# A minibinder for a YokE-like PH domain

The target is a YokE-like PH domain-containing protein from a Euryarchaeota archaeon.

Target sequence: MPDETAFDSAEFLGLARRSKRDPYRLGLFARHLEIGERARALLPVTGGTLVVTDRRLLQFTSHLDVDGAWNVREFGGYTVARELPLESIVSARRETRVAARGVEDALSITTTGGLSEFVISKGPERVVSDEDAARAIELLTRRSPSPG

Starting minibinder: QNYDEMPLKELIGEKLNFEFLSEAMDFLKKLAAKNPKEILKYRPELEEDEVTGKVEIVLKPKYRQ

Predicted structure:
Amino acid sequence: MPDETAFDSAEFLGLARRSKRDPYRLGLFARHLEIGERARALLPVTGGTLVVTDRRLLQFTSHLDVDGAWNVREFGGYTVARELPLESIVSARRETRVAARGVEDALSITTTGGLSEFVISKGPERVVSDEDAARAIELLTRRSPSPG
Amino acid sequence: QNYDEMPLKELIGEKLNFEFLSEAMDFLKKLAAKNPKEILKYRPELEEDEVTGKVEIVLKPKYRQ
Repeated sequence: MPDETAFDSAEFLGLARRSKRDPYRLGLFARHLEIGERARALLPVTGGTLVVTDRRLLQFTSHLDVDGAWNVREFGGYTVARELPLESIVSARRETRVAARGVEDALSITTTGGLSEFVISKGPERVVSDEDAARAIELLTRRSPSPG
Repeated sequence: QNYDEMPLKELIGEKLNFEFLSEAMDFLKKLAAKNPKEILKYRPELEEDEVTGKVEIVLKPKYRQ
């Protein structure tokens, strides 16, 4: 069973860059990975967390399944809302929309199965840096995906 | 806020805030240990702030009456 070490080389992008690491939380994400699958990046989105691995994009929900919360061994942890194999991704781009209520900033991902959109921030202004957004796009589209 | 010293009845329906998910889970374990029968009437709802990773717990009735 994969554990939190699957995230040892992951880049924490956007507002996750400022977050302290919680190995317990990372272990709960890791339960959804395959043996040998490695996380490359973690990025907060509206409704949850994106994790880019060496195989796919996973969107985890911010609501945790707690049916076993009173018994720790039965705690369900995170739910995967969406999964996009990296092989299915044709392109990705940042799309920022300005409206009366403020800025909605998103990653727009075109796959062989259609368009998927992930809101990376909402607020009075853009808060995810150009560098972090570009890095997330790079990892999704396999352009210079890893150091080394 | 030291939730560990509050009786269960004062925690029901309140928004309980934790810096880390691990702290929230430790709290739930301790609360259940202190209240092994009464706790079974409730369920924790956990919501994570996707930006900060902070966790909010609300204890609600396990089933609607």

All structures and effects here are computed rather than measured, with a model's assessment of the interface deciding each outcome.

## Around target Arg25 and Asp22

Round 1 makes E48L+E50D in the starting binder. Its strand residue Glu48 forms a salt bridge with target Arg25, a hydrogen bond with Tyr78 and a backbone pairing with Ser62. Its loop residue Glu50 rests against target Val45 and Gly48 and hydrogen-bonds to the Gly47 backbone. Predicted affinity decreases sharply, and the model finds no reliable placement for the binder. Leucine can supply neither charge nor side-chain hydrogen bonds, a plausible cause, though the shorter Asp50 may contribute.

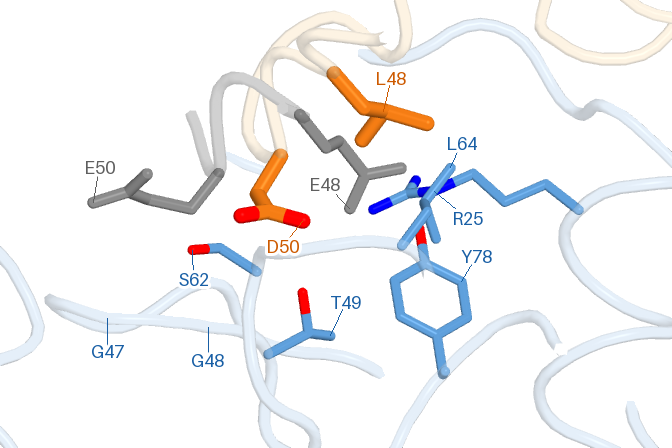
E48L+E50D near target Arg25, Gly47, Ser62 and Tyr78, with old side chains gray, new ones orange and target residues blue. Dashes in these pictures mark polar contacts in a single prediction; the description keeps to bonds found in a majority of the models.

Round 2 tries F20K+E50H, replacing Glu50 and the binder's Phe20, a loop residue lying against target Lys20 and Asp22. Predicted binding is essentially unchanged, and the start remains the running best. The new lysine touches target Asp22, while His50 lies along target Pro44, Val45, Thr46 and Gly48 and hydrogen-bonds to the Val45 backbone. Binder Leu46 loses its backbone pairing with target Leu64, so gains and losses may cancel.

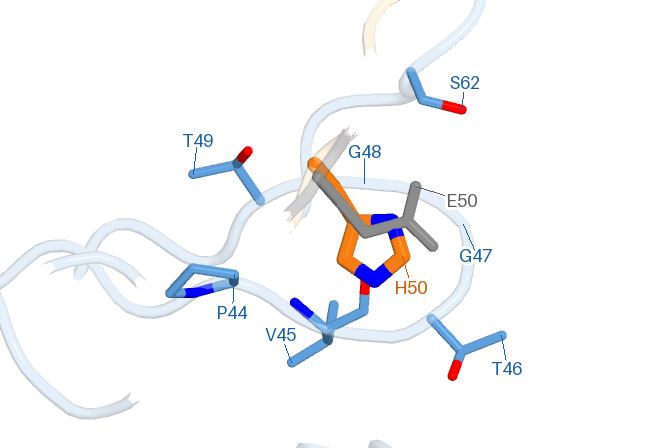
E50H beside target Pro44, Val45, Thr46 and Gly48.

In round 3, F20E+P44Q changes Phe20 again, along with the binder's strand residue Pro44, which touches target Val66, Ala69 and Trp70. The variant ranks worse. Glu20 brings a negative charge close to target Asp22, and Gln44 keeps Val66 and Trp70 but loses Ala69. Repulsion and a poorer nonpolar fit are both reasonable explanations.

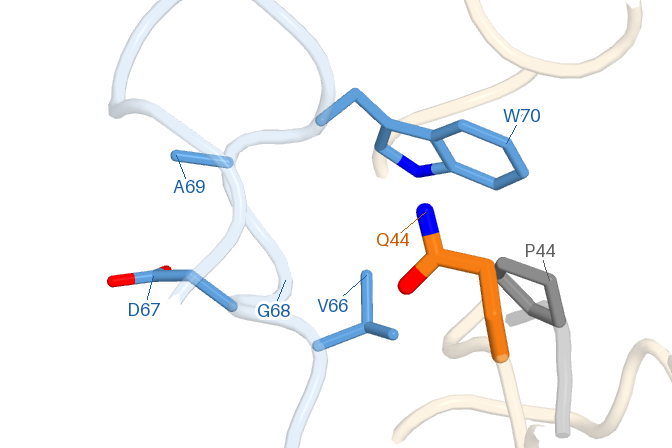
P44Q with target Val66, Ala69 and Trp70.

Round 4, F20M+E48M, puts methionine in place of both the ring beside target Asp22 and the glutamate paired with target Arg25. It underperforms in silico. Met20 preserves the old contacts, whereas Met48 merely leans on Arg25, without the bonds to Tyr78 and Ser62. Binder Glu50 takes over the salt bridge, but the Leu46 backbone pairing disappears. This suggests that an acid elsewhere cannot replace everything Glu48 does.

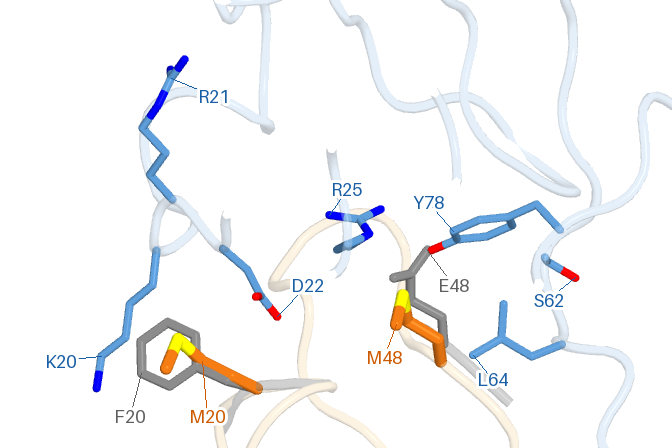
F20M+E48M near target Lys20, Asp22, Arg25 and Tyr78.

Round 5 is M25I+E48Q. Binder Met25, in the first helix, sits against target Tyr24 and Phe75, and Glu48 again starts out paired with Arg25. By the model, the variant is far less likely to bind, and its pose is uncertain. Glutamine resembles glutamate in shape but lacks the charge, which points to the salt bridge. Branched isoleucine might also fit the aromatic rings less well than flexible methionine.

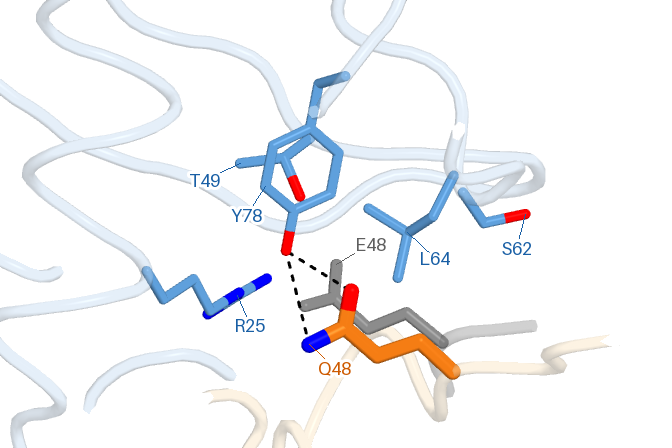
E48Q with target Arg25, Ser62 and Tyr78.

## The target's Trp70 loop and the binder's helices

Round 6 introduces R43L+P44M on the binder's strand, where Arg43 only grazes target Trp70 and Pro44 meets Val66, Ala69 and Trp70. Predicted binding is reduced. Leu43 makes no lasting contact and Met44 keeps proline's partners, but farther along, the pairing between binder Leu46 and target Leu64 is lost. Proline restricts the backbone, so it may help hold this stretch in shape.

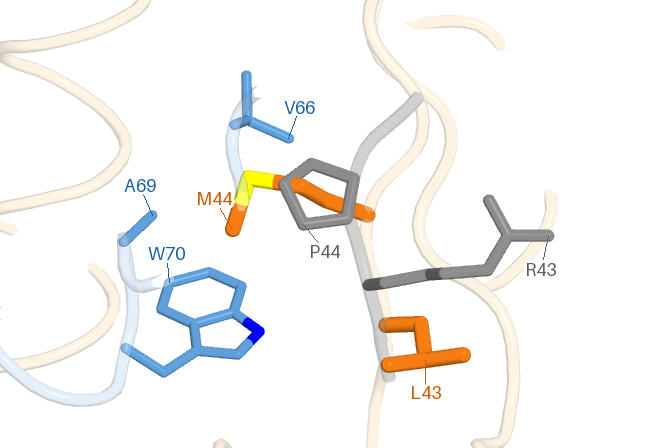
R43L+P44M near target Val66, Ala69 and Trp70.

Round 7 combines F20H+L21F. Next to binder Phe20, the helix residue Leu21 nestles among target Tyr24, Leu64 and Tyr78, and its backbone hydrogen-bonds to Asp22. The design ranks worse and yields no trustworthy pose. A rigid phenyl ring may be too bulky for leucine's niche, although His20 cannot be ruled out.

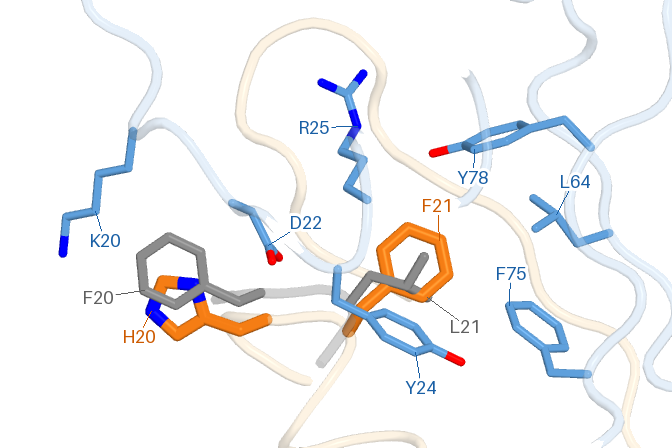
F20H+L21F with target Asp22, Tyr24, Leu64 and Tyr78.

Round 8, A32L+I39V, alters Ala32 in the binder's first helix and Ile39 in its second, both in contact with target Trp70. Predicted affinity decreases steeply, with no dependable complex to inspect. One side chain grows as the other shrinks, so the space for the tryptophan could become crowded on one side and loose on the other.

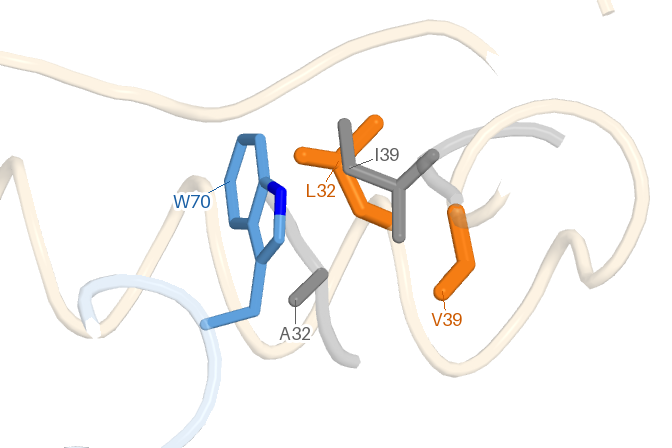
A32L+I39V around target Trp70, overlaid on the earlier design's pose.

## The strand edge from target Ser62 to Leu64

Round 9 tests E47S+E48R. Binder Glu47 touches and hydrogen-bonds to target Ser62 and His63, next to the Glu48 salt bridge. The pair underperforms in silico. Ser47 has no steady partner, Arg48 sets a positive charge against target Arg25, and the backbone pairing with target Leu64 goes. Turning attraction into repulsion probably accounts for part of the decline.

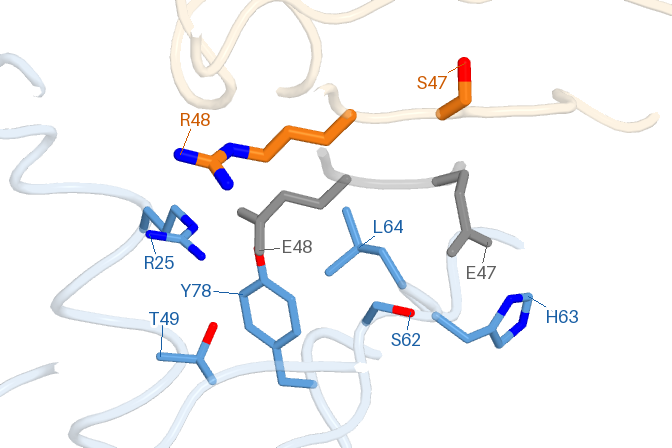
E47S+E48R near target Arg25, Ser62, His63 and Tyr78.

Round 10 makes L46I+V51M. Binder Leu46 pairs its backbone with target Leu64 and touches Val66, while Val51, in the following loop, touches target Leu15. Predicted affinity increases, and both edits enter the new running best. Ile46 keeps the pairing and now contacts Leu64, Val66 and Phe75 of the target. Met51 stays on Leu15, and binder Ala32 slips away from Trp70. Isoleucine favors strands and appears to fill this hydrophobic patch better, but its share cannot be separated from that of Met51.

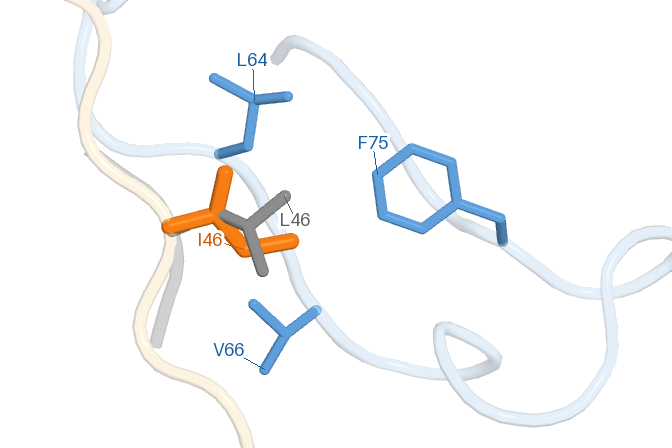
L46I among target Leu64, Val66 and Phe75.

Round 11 applies L21K+E48D to that design, where binder Leu21 touches target Tyr24, Arg25, Leu64 and Tyr78, and Glu48 still bonds to Arg25, Tyr78 and Ser62. The result ranks far worse, and the model cannot settle on a pose. Lysine would put a positive charge in a largely hydrophobic site beside Arg25. Aspartate retains the negative charge but may be too short to reach glutamate's partners.

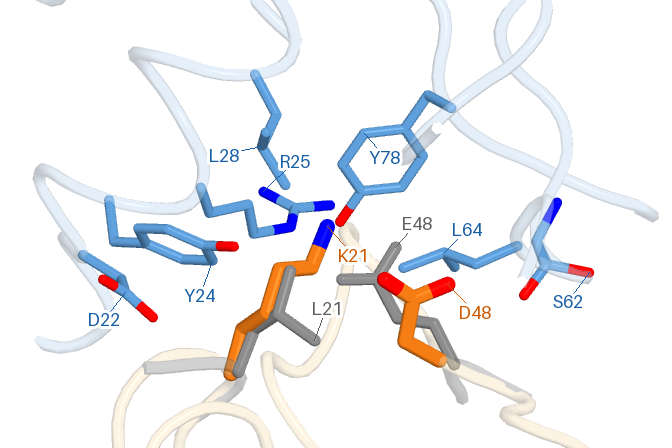
L21K+E48D near target Tyr24, Arg25, Leu64 and Tyr78, overlaid on the earlier design's pose.

In round 12, F20S+M51V removes the binder's ring beside target Lys20 and Asp22 and returns the methionine on target Leu15 to valine. Predicted binding is reduced. Ser20 scarcely reaches Asp22, and binder Leu21 and Ser22 lose their backbone hydrogen bonds to it. Val51 keeps Leu15 and adds contacts with target Ser19 and Lys122, but binder Ile46 leaves Phe75. A loosened hold at the start of the helix may outweigh the additions.

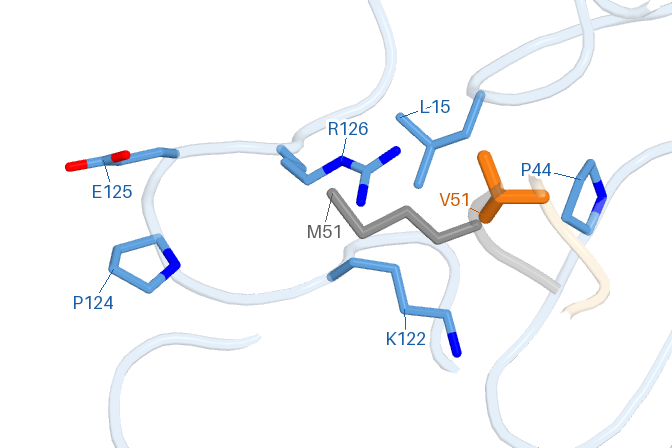
M51V with target Leu15, Pro44 and Lys122.

Round 13, M25V+I46H, changes two binder residues that share target Phe75: Met25 also touches Tyr24, and Ile46 also touches Leu64 and Val66. The model rates this variant less likely to bind. Val25 keeps its partners, but the pose shifts. His46 pairs with target Ser62 and hydrogen-bonds to Tyr78, as Glu48 did, while binder Pro44 now pairs with Leu64. The strand seems to have slid by two residues, perhaps because polar histidine suits the hydrophobic patch poorly.

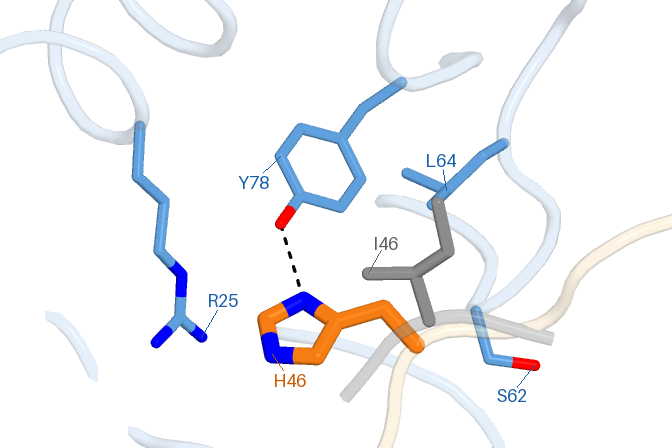
I46H near target Arg25, Ser62, Leu64 and Tyr78, with the old binder overlaid on the new pose.

## The flanks of the first helix and the neighboring strand

Round 14 brings F20L+K29F. Binder Phe20 lies against target Lys20 and Asp22, and Lys29, farther along in the first helix, touches target Val72. This design outperforms the running best in silico and replaces it, carrying both edits forward. Leu20 retains Asp22, and Phe29 spans Val72 and Arg73. Binder Leu21 trades Leu64 for Phe75, Ala32 regains Trp70 and Leu40 reaches Ala69, although Ile46 loses Val66 and its backbone pairing. The ring may seat the helix more snugly against the target's loop, but neither edit is tested alone.

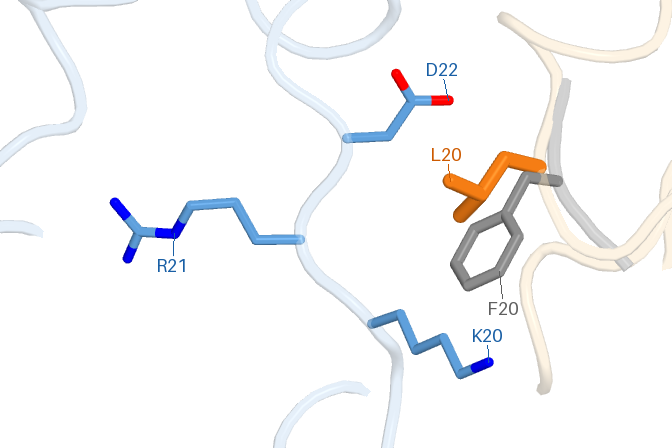
F20L beside target Lys20, Arg21 and Asp22.

Round 15 tries E19K+E48R. The binder's loop residue Glu19 has no regular target contact, while Glu48 holds target Arg25 and Tyr78. Predicted affinity decreases greatly. Lys19 also stays clear of the target, and Arg48 again confronts Arg25 with a like charge. Binder Glu50 forms a substitute salt bridge, yet Leu21 loses Phe75 and Tyr78, and Phe29 loses Arg73. The charge reversal at position 48 is the likelier cause.

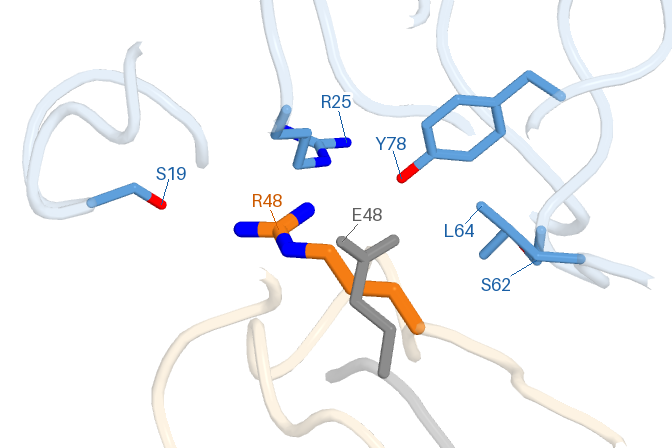
E48R with target Arg25, Ser62 and Tyr78.

Round 16 makes E47D+L59M. Binder Glu47 now only brushes target Leu64, and Leu59, on another strand, touches target Trp70. The variant ranks worse and is set aside. Asp47 hydrogen-bonds to target His63, Met59 keeps Trp70, and binder Ile46 recovers its backbone pairing. Meanwhile the helices lose their contacts with target Phe75, Arg73 and Ala69. Those may matter more than the strand's gains, but the contacts give no clear explanation.

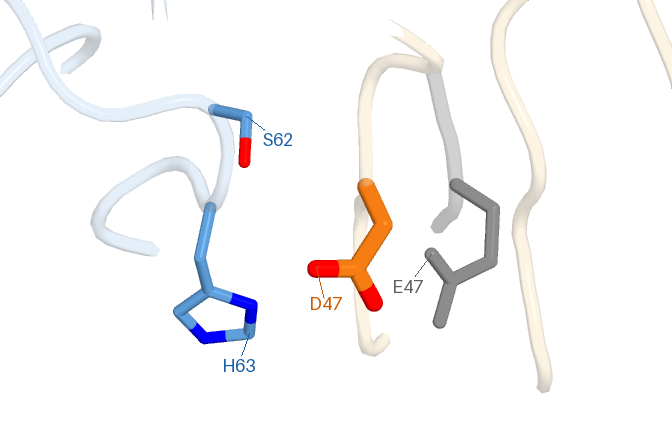
E47D beside target Ser62 and His63.

## What the predictions favor

The overall best design comes from round 14 and carries F20L+K29F+L46I+V51M. It ranks far better than the start, and its interface is predicted with confidence.

Final sequence: QNYDEMPLKELIGEKLNFELLSEAMDFLFKLAAKNPKEILKYRPEIEEDEMTGKVEIVLKPKYRQ

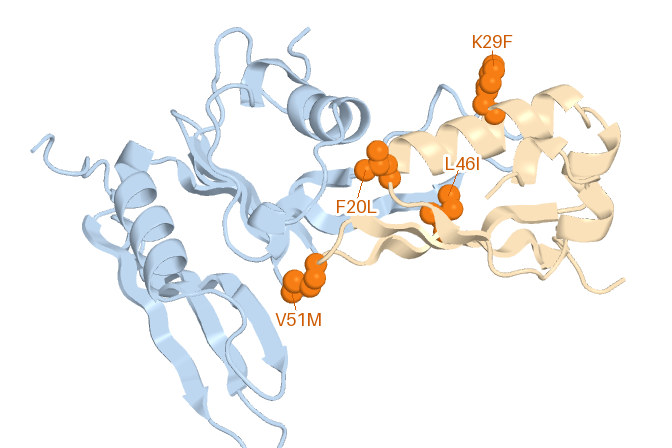
The whole final complex, with the target pale blue, the binder pale orange and side chains that differ from the start as orange spheres.

Because edits always come in pairs, the preferences at individual positions are inferences. The clearest is glutamate at binder position 48, facing target Arg25 and Tyr78. Every variant that replaces it ranks worse, whether the substitute is nonpolar, neutral and polar, positive or a shorter acid.

The predictions also favor a hydrophobic face. Binder Leu21 and Met25 cover target Tyr24 and Phe75, Ile46 meets Leu64, Met51 reaches Leu15, Pro44 and Val45, and aromatic Phe29 lies on Val72 and Arg73. Target Trp70 is enclosed by binder Leu28, Ala32, Ile39, Pro44 and Leu59, with backbone hydrogen bonds from Ile39 and Tyr42, and no variant that edits this enclosure ranks better. Target Asp22 bonds to the start of the binder's first helix at Leu21 and Ser22, with leucine a suitable neighbor at position 20.

On this evidence, a binder should avoid positive charge beside target Arg25, negative charge beside Asp22, a ring or charge at position 21, a polar side chain at position 46, and reshaping of the pocket for Trp70.